An antibody against the DUF2795 domain-containing protein from an unclassified Salinibacterium faced a mixed chemical problem. The site offered nonpolar side chains that needed covering, arginines that needed polar partners, and loops whose exposed backbone could trade water for hydrogen bonds to the binder.

Target sequence: MTSLDIGRLRAVLRDMDFPATRDDLLREARRSAGDDATVRTLHDLPDRSFNGSSAVIAALSGNRQSFPVV

Starting antibody Fv: VH: QVQLVQSGAEVKKPGASVKVSCKASGYIFTKLNIHWVRQAPGQGLEWMGTIILLIEDENYAQKFQGRVSMTRDTSTSTVYMELSSLRYEDTAVYYCAREAPHIPSDSPGPVGVSFDYWGQGTLVTVSS VL: QSVLTQPASVSGSPGQSITISCTGTSSDVGRYGSVSWYQQHPGKAPKLMIYEVSERPSGVSSRFSGSKSGNTASLTISGLQAEDEADYYCFSQASSNIYVFGGGTKLTVL

Computed backbone of the complex, before any changes:
């Protein structure tokens, strides 16, 4: 399984216009990141609206299924 | 047993810089964000900025742009806040605070920022 | 910059209910919609009481509740007790990845 690329995730989040939904984030990731790991990570977000990069990262931490286990 | 332990009190002269540390334990350091909040004597809470550890990104309140820098040392699970060109009005208690992870709920509202754990605070006194 | 307006003080008697308001604008509280509330006793770090407008963290009494209407969030404390005497702060997003606390409200229990 391909590990999450932090640089690509950062790029997606920096390009977002917030507030943004999970679908908004997925659309941006498919358009710009170009890798399945980033899309898979974002797909596991709750189906909610997010107010910023900080909120997205906090939600990924609460949903541990989308993070690789070291 | 999440814990945020900050460095000790500082006394500085106007024009100097101060660097406050905040050591995190009891959770995976890079998974959650750290914010810095200060409180001048007898005053309210003032948000200074955030460091988003996972993606290595920082956001600062406009008031502190150009004077504040937030950095991290992953090997020691420590975040630093450095404030330069100190003034008398920078005298305050400086807190680090952990951004809460998202807790699943049926709430339809947007996911925002809250702080579930705080450091003990670091008093910085700017005095001549 | 953005300001979240809270009353400077409120008071109530033991057993009563009180409400603390936090008023922003359509470009902060209205746009982002997420507000959290903090209790601070003298000499202590703040404690999270309410997040995402109305959600209560584990360990926080159900006497604390939150709501929002338009650009104003409210914290309601029912069944006032002496230990509720503290400073209360709202917290909201002000703009993209930028946040702000309200000015704070001192609650006195008479």
């Amino acid at each position: 399984m391909t590990s999450l690329d932090i640089g690509r995730l950062r790029a997606v989040l920096r390009d977002m216009d917030f507030p943004a939904t999970r679908d908004d984030l997925l659309r941006e990731a498919r358009r710009s990141a170009g890798d399945d790991a980033t899309v898979r990570t974002l797909h596991d977000l709750p189906d909610r609206s997010f107010n910023g990069s900080s909120a997205v990262i906090a939600a990924l931490s609460g949903n541990r299924q989308s993070f690789p286990v070291v | 047993q999440v814990q945020l332990v900050q460095s000790g009190a500082e006394v500085k002269k106007p024009g100097a810089s101060v660097k406050v540390s905040c050591k995190a334990s009891g959770y995976i350091f890079t998974k959650l964000n750290i914010h810095w909040v200060r409180q001048a004597p007898g005053q309210g809470l003032e948000w200074m900025g955030t460091i988003i550890l996972l993606i290595e990104d920082e956001n600062y309140a406009q008031k502190f742009q150009g004077r504040v820098s937030m950095t991290r040392d992953t090997s020691t699970s420590t975040v630093y806040m450095e404030l330069s060109s100190l003034r008398y009005e920078d005298t305050a208690v400086y807190y680090c605070a952990r951004e809460a992870p998202h807790i699943p709920s049926d709430s339809p509202g947007p996911v925002g920022v809250s702080f579930d754990y705080w450091g003990q605070g670091t008093l910085v006194t700017v005095s001549s | 910059q953005s300001v979240l307006t809270q009353p400077a003080s409120v008071s109530g008697s033991p057993g009563q209910s009180i409400t603390i308001s936090c008023t922003g604008t359509s470009s902060d509280v209205g746009r982002y919609g997420s507000v959290s509330w903090y209790q601070q006793h003298p000499g202590k770090a703040p404690k999270l009481m309410i997040y995402e407008v109305s959600e209560r963290p584990s360990g926080v009494s159900s006497r604390f509740s939150g709501s929002k209407s338009g650009n104003t969030a409210s914290l309601t404390i029912s069944g006032l007790q002496a230990e509720d005497e503290a400073d209360y702060y709202c917290f909201s997003q002000a703009s993209s990845n930028i946040y702000v606390f309200g000015g704070g409200t001192k609650l006195t229990v008479l």

All structures and outcomes described here were computed, with predicted complexes judged at their interface, and none was measured. Binder residues are marked HC (heavy chain) or LC (light chain), and unmarked residues belong to the target. Numbering runs sequentially along each chain. Each trial was built on, and compared with, the working design, meaning the best design up to that point.

The first trial put tyrosine in place of HC Leu54 and arginine in place of HC Pro108, and the modelled interaction got stronger. In CDR-H2, the leucine had rested on Ile6, Ile57 and Phe67. The tyrosine kept these partners, reached Leu4 and Leu9, and hydrogen bonded to the backbone of Pro68. HC position 108, in CDR-H3, only grazed Arg48 before and after. Broader coverage of the nonpolar patch was the likelier explanation, although the substitutions were not separated. Both entered the working design.

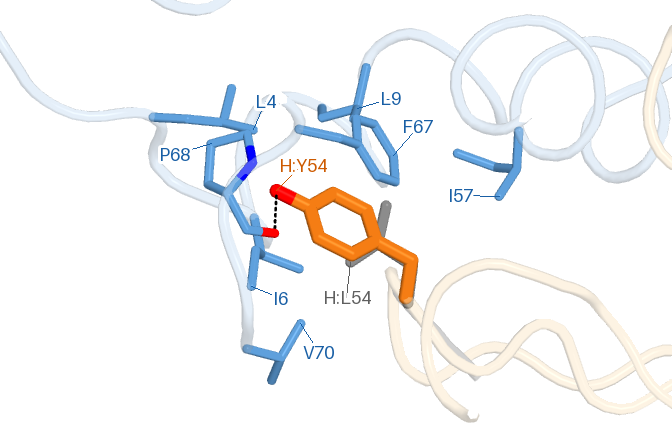
Tyrosine in place of HC Leu54 near Leu4, Leu9, Phe67 and Pro68, with the old side chain gray, the new one orange and target residues blue. Only one of the repeated predictions is pictured each time, with dashes for its possible hydrogen bonds; the text follows the consensus of the predictions, so the two can differ.

Leucine in place of HC His102, in CDR-H3, was predicted to stabilize the complex. Like the histidine, it lay against Ala59 and made a backbone-to-backbone hydrogen bond with Ala58, but it also reached Pro46. Alanine and proline offer mainly hydrocarbon surface, which probably suited leucine better than a polar imidazole ring. Elsewhere, HC Ile28 and HC Lys31 gained contact with Val69. The leucine was carried forward.

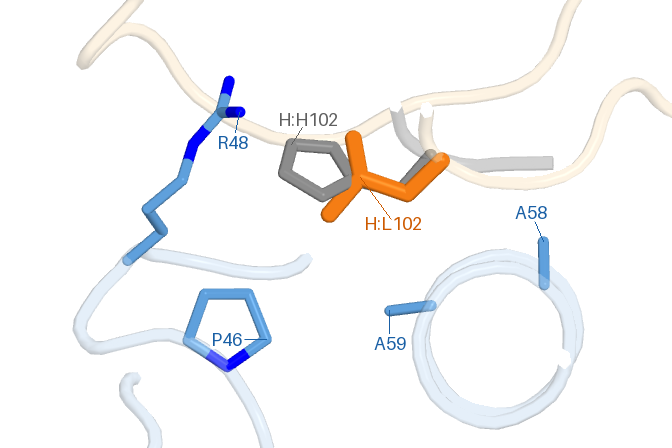
Leucine in place of HC His102, with Pro46, Ala58 and Ala59.

With aspartate in place of the neighboring HC Pro101, the design ranked far worse. The proline had merely brushed Ala58 and Ser61, whereas the aspartate met Asn63 and Arg64 and hydrogen bonded to the backbone of Arg64 and Gln65. However, HC Lys31 lost Phe67, and HC Ile28 lost Val69. Proline restricts backbone motion, so it may have shaped the loop in a way that the new bonds could not compensate for. It stayed.

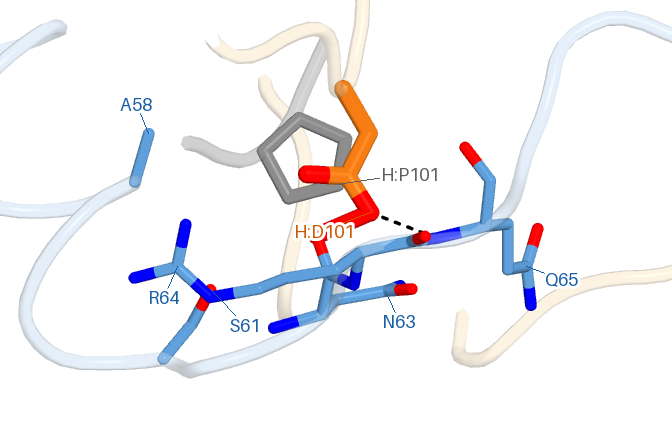
Aspartate in place of HC Pro101, with Ala58, Ser61, Asn63, Arg64 and Gln65.

Arginine in place of HC Ser107, also in CDR-H3, left the ranking about the same. The serine had hydrogen bonded to Arg48. The arginine bonded to that residue through its own backbone but brought like charges close together. A preserved bond and a repulsion softened by solvent could account for the indifference. Serine was retained.

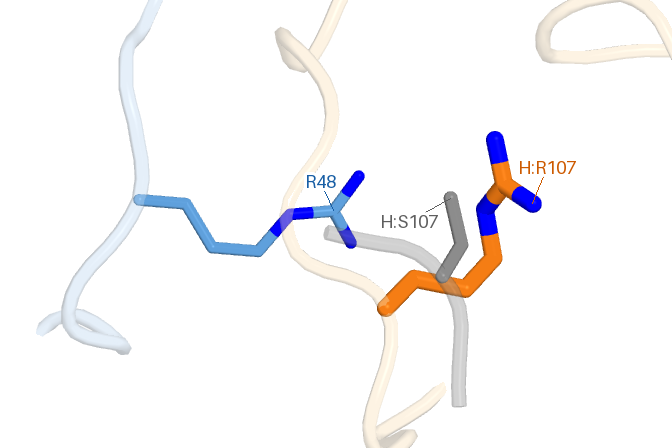
Arginine in place of HC Ser107, beside Arg48.

Tryptophan in place of HC Pro101, together with asparagine in place of HC Gly112, was expected to give a much weaker binder. The tryptophan settled against Ala58 and Gly62, and the asparagine hydrogen bonded to Asn51, which the glycine had scarcely reached. Yet HC Lys31 again parted from Phe67, and also from Val69. Two very different replacements had now accompanied similar losses, suggesting a structural role for the proline, though removing the flexible glycine may have contributed. Neither substitution was kept.

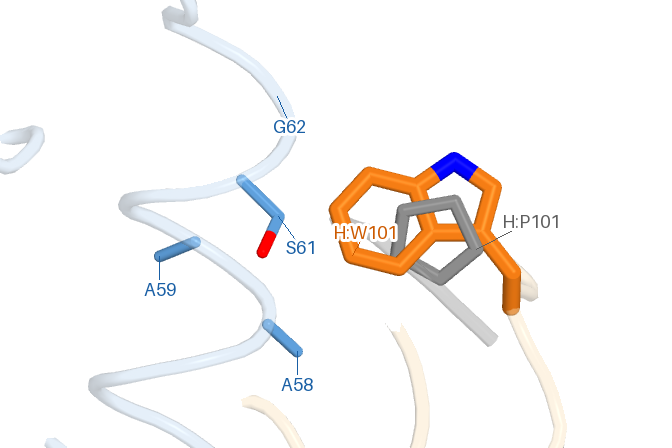
Tryptophan in place of HC Pro101, with Ala58, Ser61 and Gly62.

The next trial combined aspartate in place of HC Ile55 with asparagine in place of HC Leu102, and it ranked far worse. No reliable bound arrangement emerged, so new contacts could not be assigned. The isoleucine, in CDR-H2, had covered Ile6, Leu9, Arg10 and Leu13, while the leucine had covered Pro46 and Ala59. Polar groups are costly to bury against hydrocarbon, and either substitution could have incurred that cost. Both were discarded.

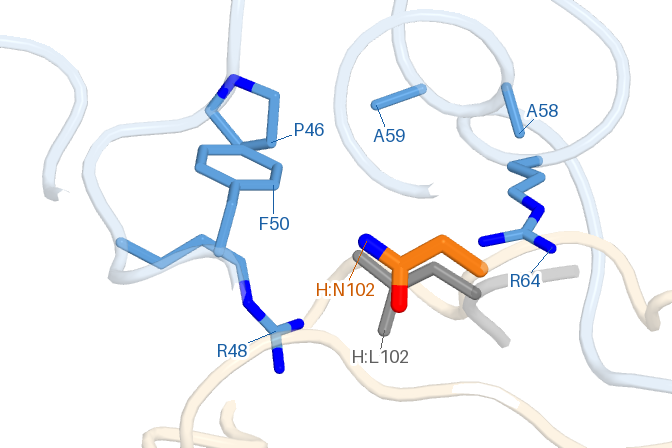
The site of asparagine in place of HC Leu102, with Pro46, Ala58 and Ala59.

Valine in place of HC Ile55 and threonine in place of HC Asp57 were predicted to destabilize the complex greatly. Here too, the model could not place the antibody with confidence. Valine is nonpolar but shorter than isoleucine, and neutral threonine could not reproduce the aspartate's salt bridge with Arg14. Lost packing, lost charge pairing or both may have been responsible. The working design was unchanged.

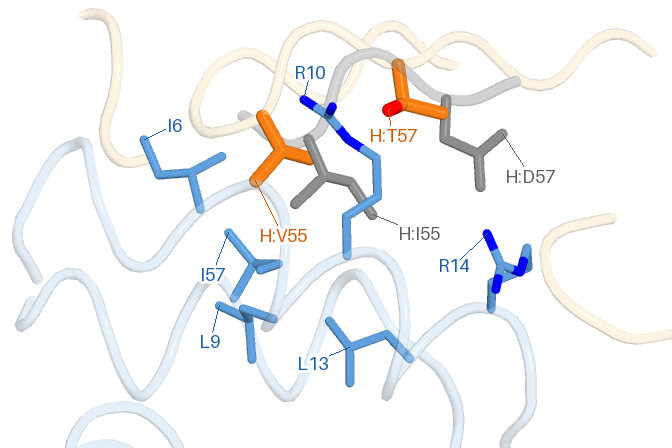
The sites of valine in place of HC Ile55 and threonine in place of HC Asp57, with Leu9, Arg10, Leu13 and Arg14.

When leucine was put in place of HC Tyr54 and lysine in place of HC Arg108, the modelled interaction got weaker. The leucine held only Ile6 and Phe67, giving up Leu4, Leu9, Ile57, Val70 and the hydrogen bond to Pro68. The backbone bond from HC Ile55 to Arg10 also disappeared. Since the lysine, like the arginine, was positive and hardly touched Arg48, loss of the ring seemed the more probable cause. The pair was rejected.

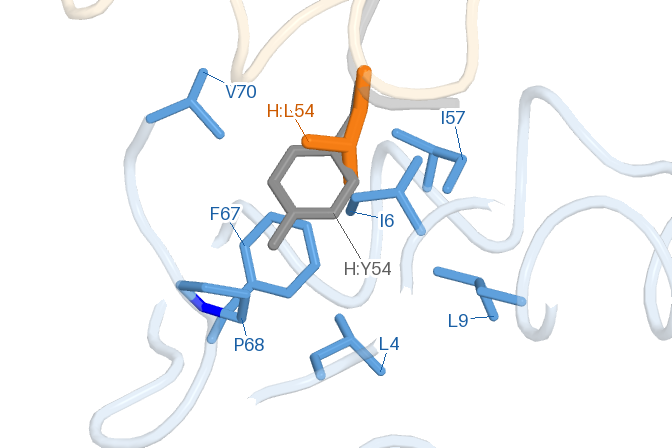
Leucine in place of HC Tyr54, among Leu4, Ile6, Leu9, Ile57, Phe67, Pro68 and Val70.

A design with glutamate in place of HC Gly109 and threonine in place of HC Val111 was predicted to bind far more weakly. The valine had packed against Arg48 and Phe50 while its backbone paired with those of Ser49 and Asn51. Threonine, similar in shape but polar, kept only glancing contacts. The glutamate touched Arg48 without forming a salt bridge, and the glycine's backbone bond to that residue was gone. The antibody also shifted on the target, suggesting that this stretch of CDR-H3 helped set its position. Neither change went forward.

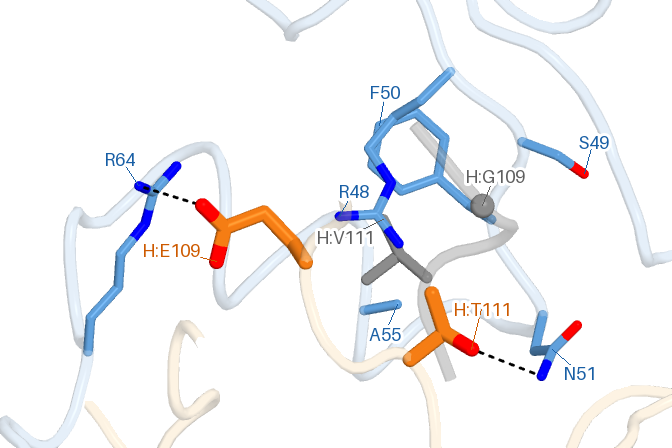
Threonine in place of HC Val111 and glutamate in place of HC Gly109, with Arg48, Ser49, Phe50 and Asn51.

Phenylalanine in place of HC Ile55 ranked worse. The ring kept the isoleucine's packing partners and added Ile57, and HC Asp57 gained a salt bridge with Arg10. However, the backbone bond from HC position 55 to Arg10 was lost, HC Tyr54 left Leu9, and HC Ile52 left Ser54. The larger side chain apparently made room at its neighbors' expense, so isoleucine remained.

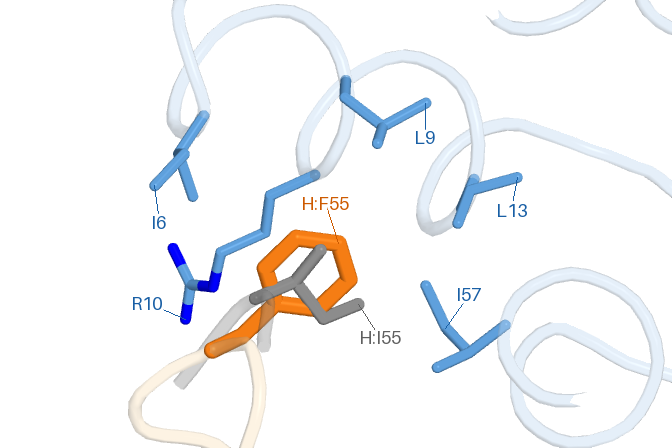
Phenylalanine in place of HC Ile55, with Ile6, Leu9, Arg10, Leu13 and Ile57.

Alanine in place of HC Glu99 and phenylalanine in place of HC Val113, both in CDR-H3, gave what was expected to be a far weaker binder. The complex could not be modelled with confidence. The glutamate had hydrogen bonded to Ser54 and lain against Ala58, while the valine had only skimmed Ser54. Alanine could not supply that bond, and a bulky ring might have crowded the helix, but these effects could not be told apart. Both were dropped.

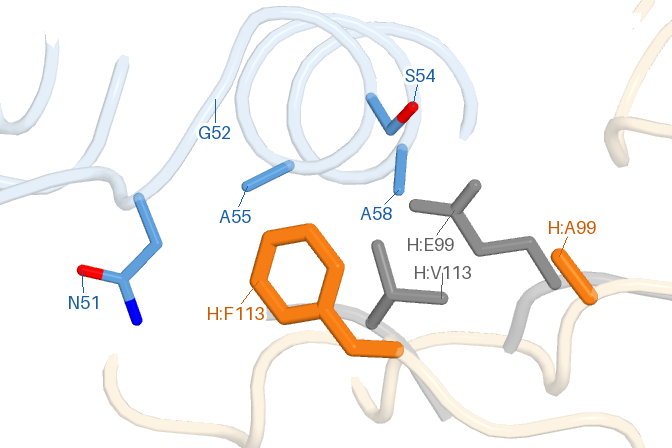
The sites of alanine in place of HC Glu99 and phenylalanine in place of HC Val113, with Ser54, Ala55 and Ala58.

The modelled interaction became much weaker with glutamine in place of HC Lys31 and leucine in place of HC Tyr54. The lysine, in CDR-H1, had lain along Phe67 and Val69 and hydrogen bonded to the Phe67 backbone, whereas the glutamine just brushed Ser61. The leucine retained only Ile57 and Phe67. This decline exceeded that of the earlier leucine reversion, suggesting that the lysine also helped hold the target's C-terminal tail. The working design stood.

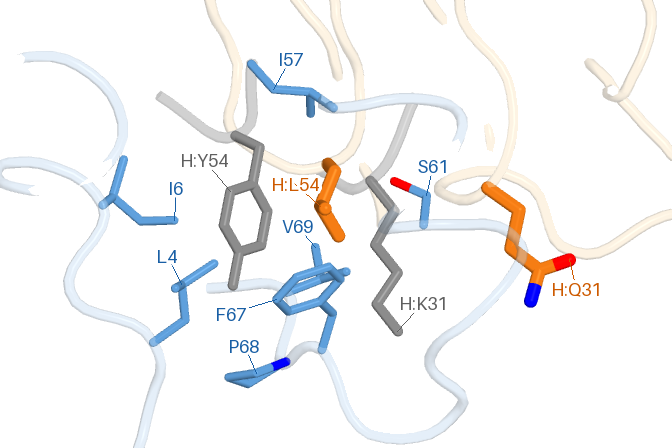
Leucine in place of HC Tyr54 and glutamine in place of HC Lys31, with Ile57, Ser61, Phe67, Pro68 and Val69.

With methionine in place of HC Leu32 and asparagine in place of LC Gln93, the antibody was predicted to bind more tightly. The methionine, in CDR-H1, touched Ser61 less than the leucine had. The shorter asparagine, in CDR-L3, kept the hydrogen bond to the Asn51 backbone but lost the packing there. These local contacts did not explain the gain. It may have come from adjustments elsewhere, as HC Asp57 settled against Arg14, HC Glu99 bonded to the Ala55 backbone and LC Tyr32 to the Phe18 backbone, although LC Tyr99 lost its bond to Ser54. Both substitutions joined the working design.

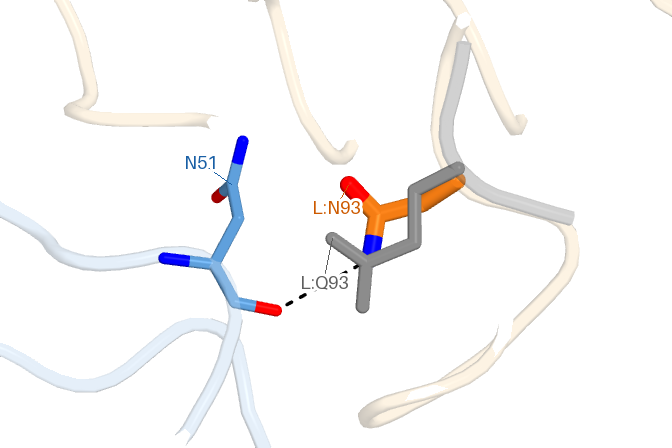
Asparagine in place of LC Gln93, beside Asn51.

Tryptophan in place of HC Arg108 and threonine in place of HC Pro110 made little difference to the predicted stability. The tryptophan stayed as remote from Arg48 as the arginine had been. The threonine packed against Ser49, Phe50 and Asn51, where the proline had made only light contact, but lost rigidity may have offset that closer fit. Neither was adopted.

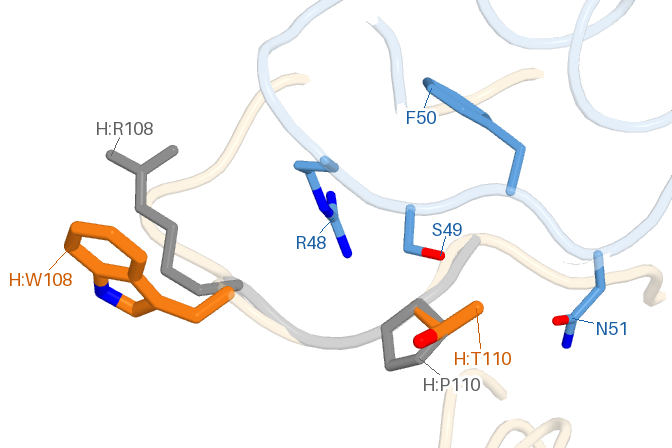
Threonine in place of HC Pro110 and tryptophan in place of HC Arg108, with Arg48, Ser49, Phe50 and Asn51.

Tryptophans in place of both HC Asp57 and HC Gly109 ranked far worse. The first added contacts with Leu13 and Ser53 but forfeited the salt bridge with Arg14. The second packed against Pro46 and Arg48 and preserved the backbone bond to Arg48. Salt bridges from HC Glu56 to Arg10 and from LC Glu52 to Arg48 also vanished, as did the bond from HC Ser107 to Arg48. Extra packing was apparently poor compensation for depriving arginines of polar partners, and the pair was set aside.

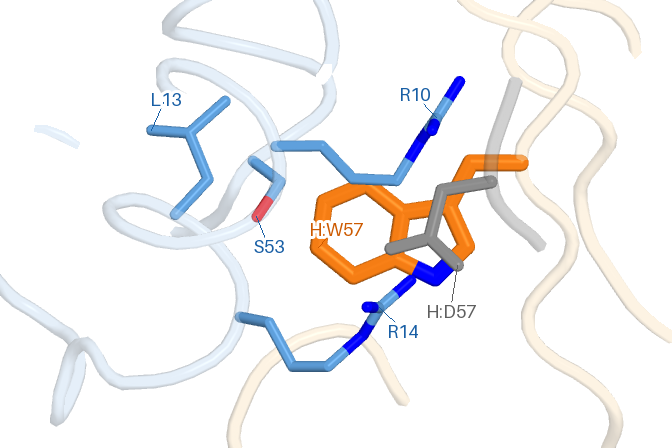
Tryptophan in place of HC Asp57, with Arg10, Leu13, Arg14 and Ser53.

With leucine in place of HC Ile52 and phenylalanine in place of HC Tyr54, the modelled interaction was essentially unchanged. The leucine kept Ser53 and Ser54 but let go of Ile57. The phenylalanine could not hydrogen bond to Pro68 and lost Val70, yet it still covered Leu4, Leu9 and Phe67 and added Ile6, Ile57 and Pro68. This suggested that the ring mattered more than its hydroxyl. The working design was left as it was.

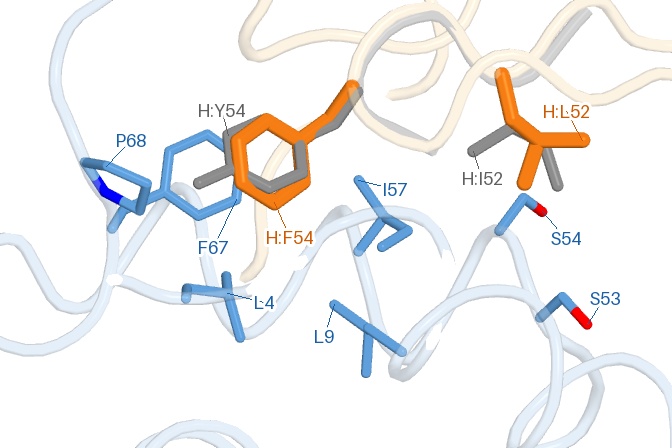
Phenylalanine in place of HC Tyr54 and leucine in place of HC Ile52, with Leu4, Leu9, Ser53, Ile57, Phe67 and Pro68.

The best design overall carried HC Met32, HC Tyr54, HC Leu102, HC Arg108 and LC Asn93. It ranked far better than the starting antibody, and its interface was predicted with confidence.

Final antibody Fv: VH: QVQLVQSGAEVKKPGASVKVSCKASGYIFTKMNIHWVRQAPGQGLEWMGTIILYIEDENYAQKFQGRVSMTRDTSTSTVYMELSSLRYEDTAVYYCAREAPLIPSDSRGPVGVSFDYWGQGTLVTVSS VL: QSVLTQPASVSGSPGQSITISCTGTSSDVGRYGSVSWYQQHPGKAPKLMIYEVSERPSGVSSRFSGSKSGNTASLTISGLQAEDEADYYCFSNASSNIYVFGGGTKLTVL

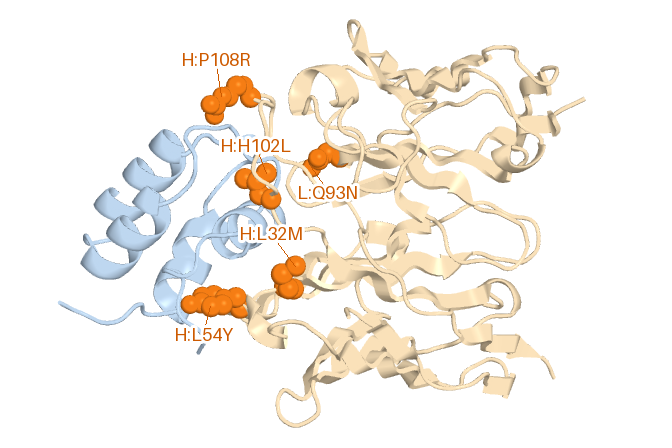
The final complex, with the target pale blue, the binder pale orange and side chains that differ from the start shown as orange spheres.

For this target, the predictions favored well-fitted nonpolar side chains bordered by polar partners. That meant an aromatic ring at HC position 54 over Leu4, Leu9 and Phe67, isoleucine at HC position 55 against the helix bearing Ile6 and Leu9, and leucine at HC position 102 against Pro46 and Ala59. Around them, the best design paired HC Glu56, HC Asp57 and LC Glu52 with Arg10, Arg14 and Arg48, and LC Arg31 with Asp17. HC Lys31 held the tail, HC Glu99 bonded to Ser54, and HC Gly109 and HC Val111 made backbone bonds to the loop from Arg48 to Asn51. Support for several of these came only from paired substitutions, while HC positions 107, 108 and 110 appeared tolerant of the changes tried.

The predictions argued against replacing HC Pro101, putting polar groups at the nonpolar anchors, enlarging HC Ile55, or trading salt bridges for bulk. New contacts were no advantage when they came at the cost of those already holding the site.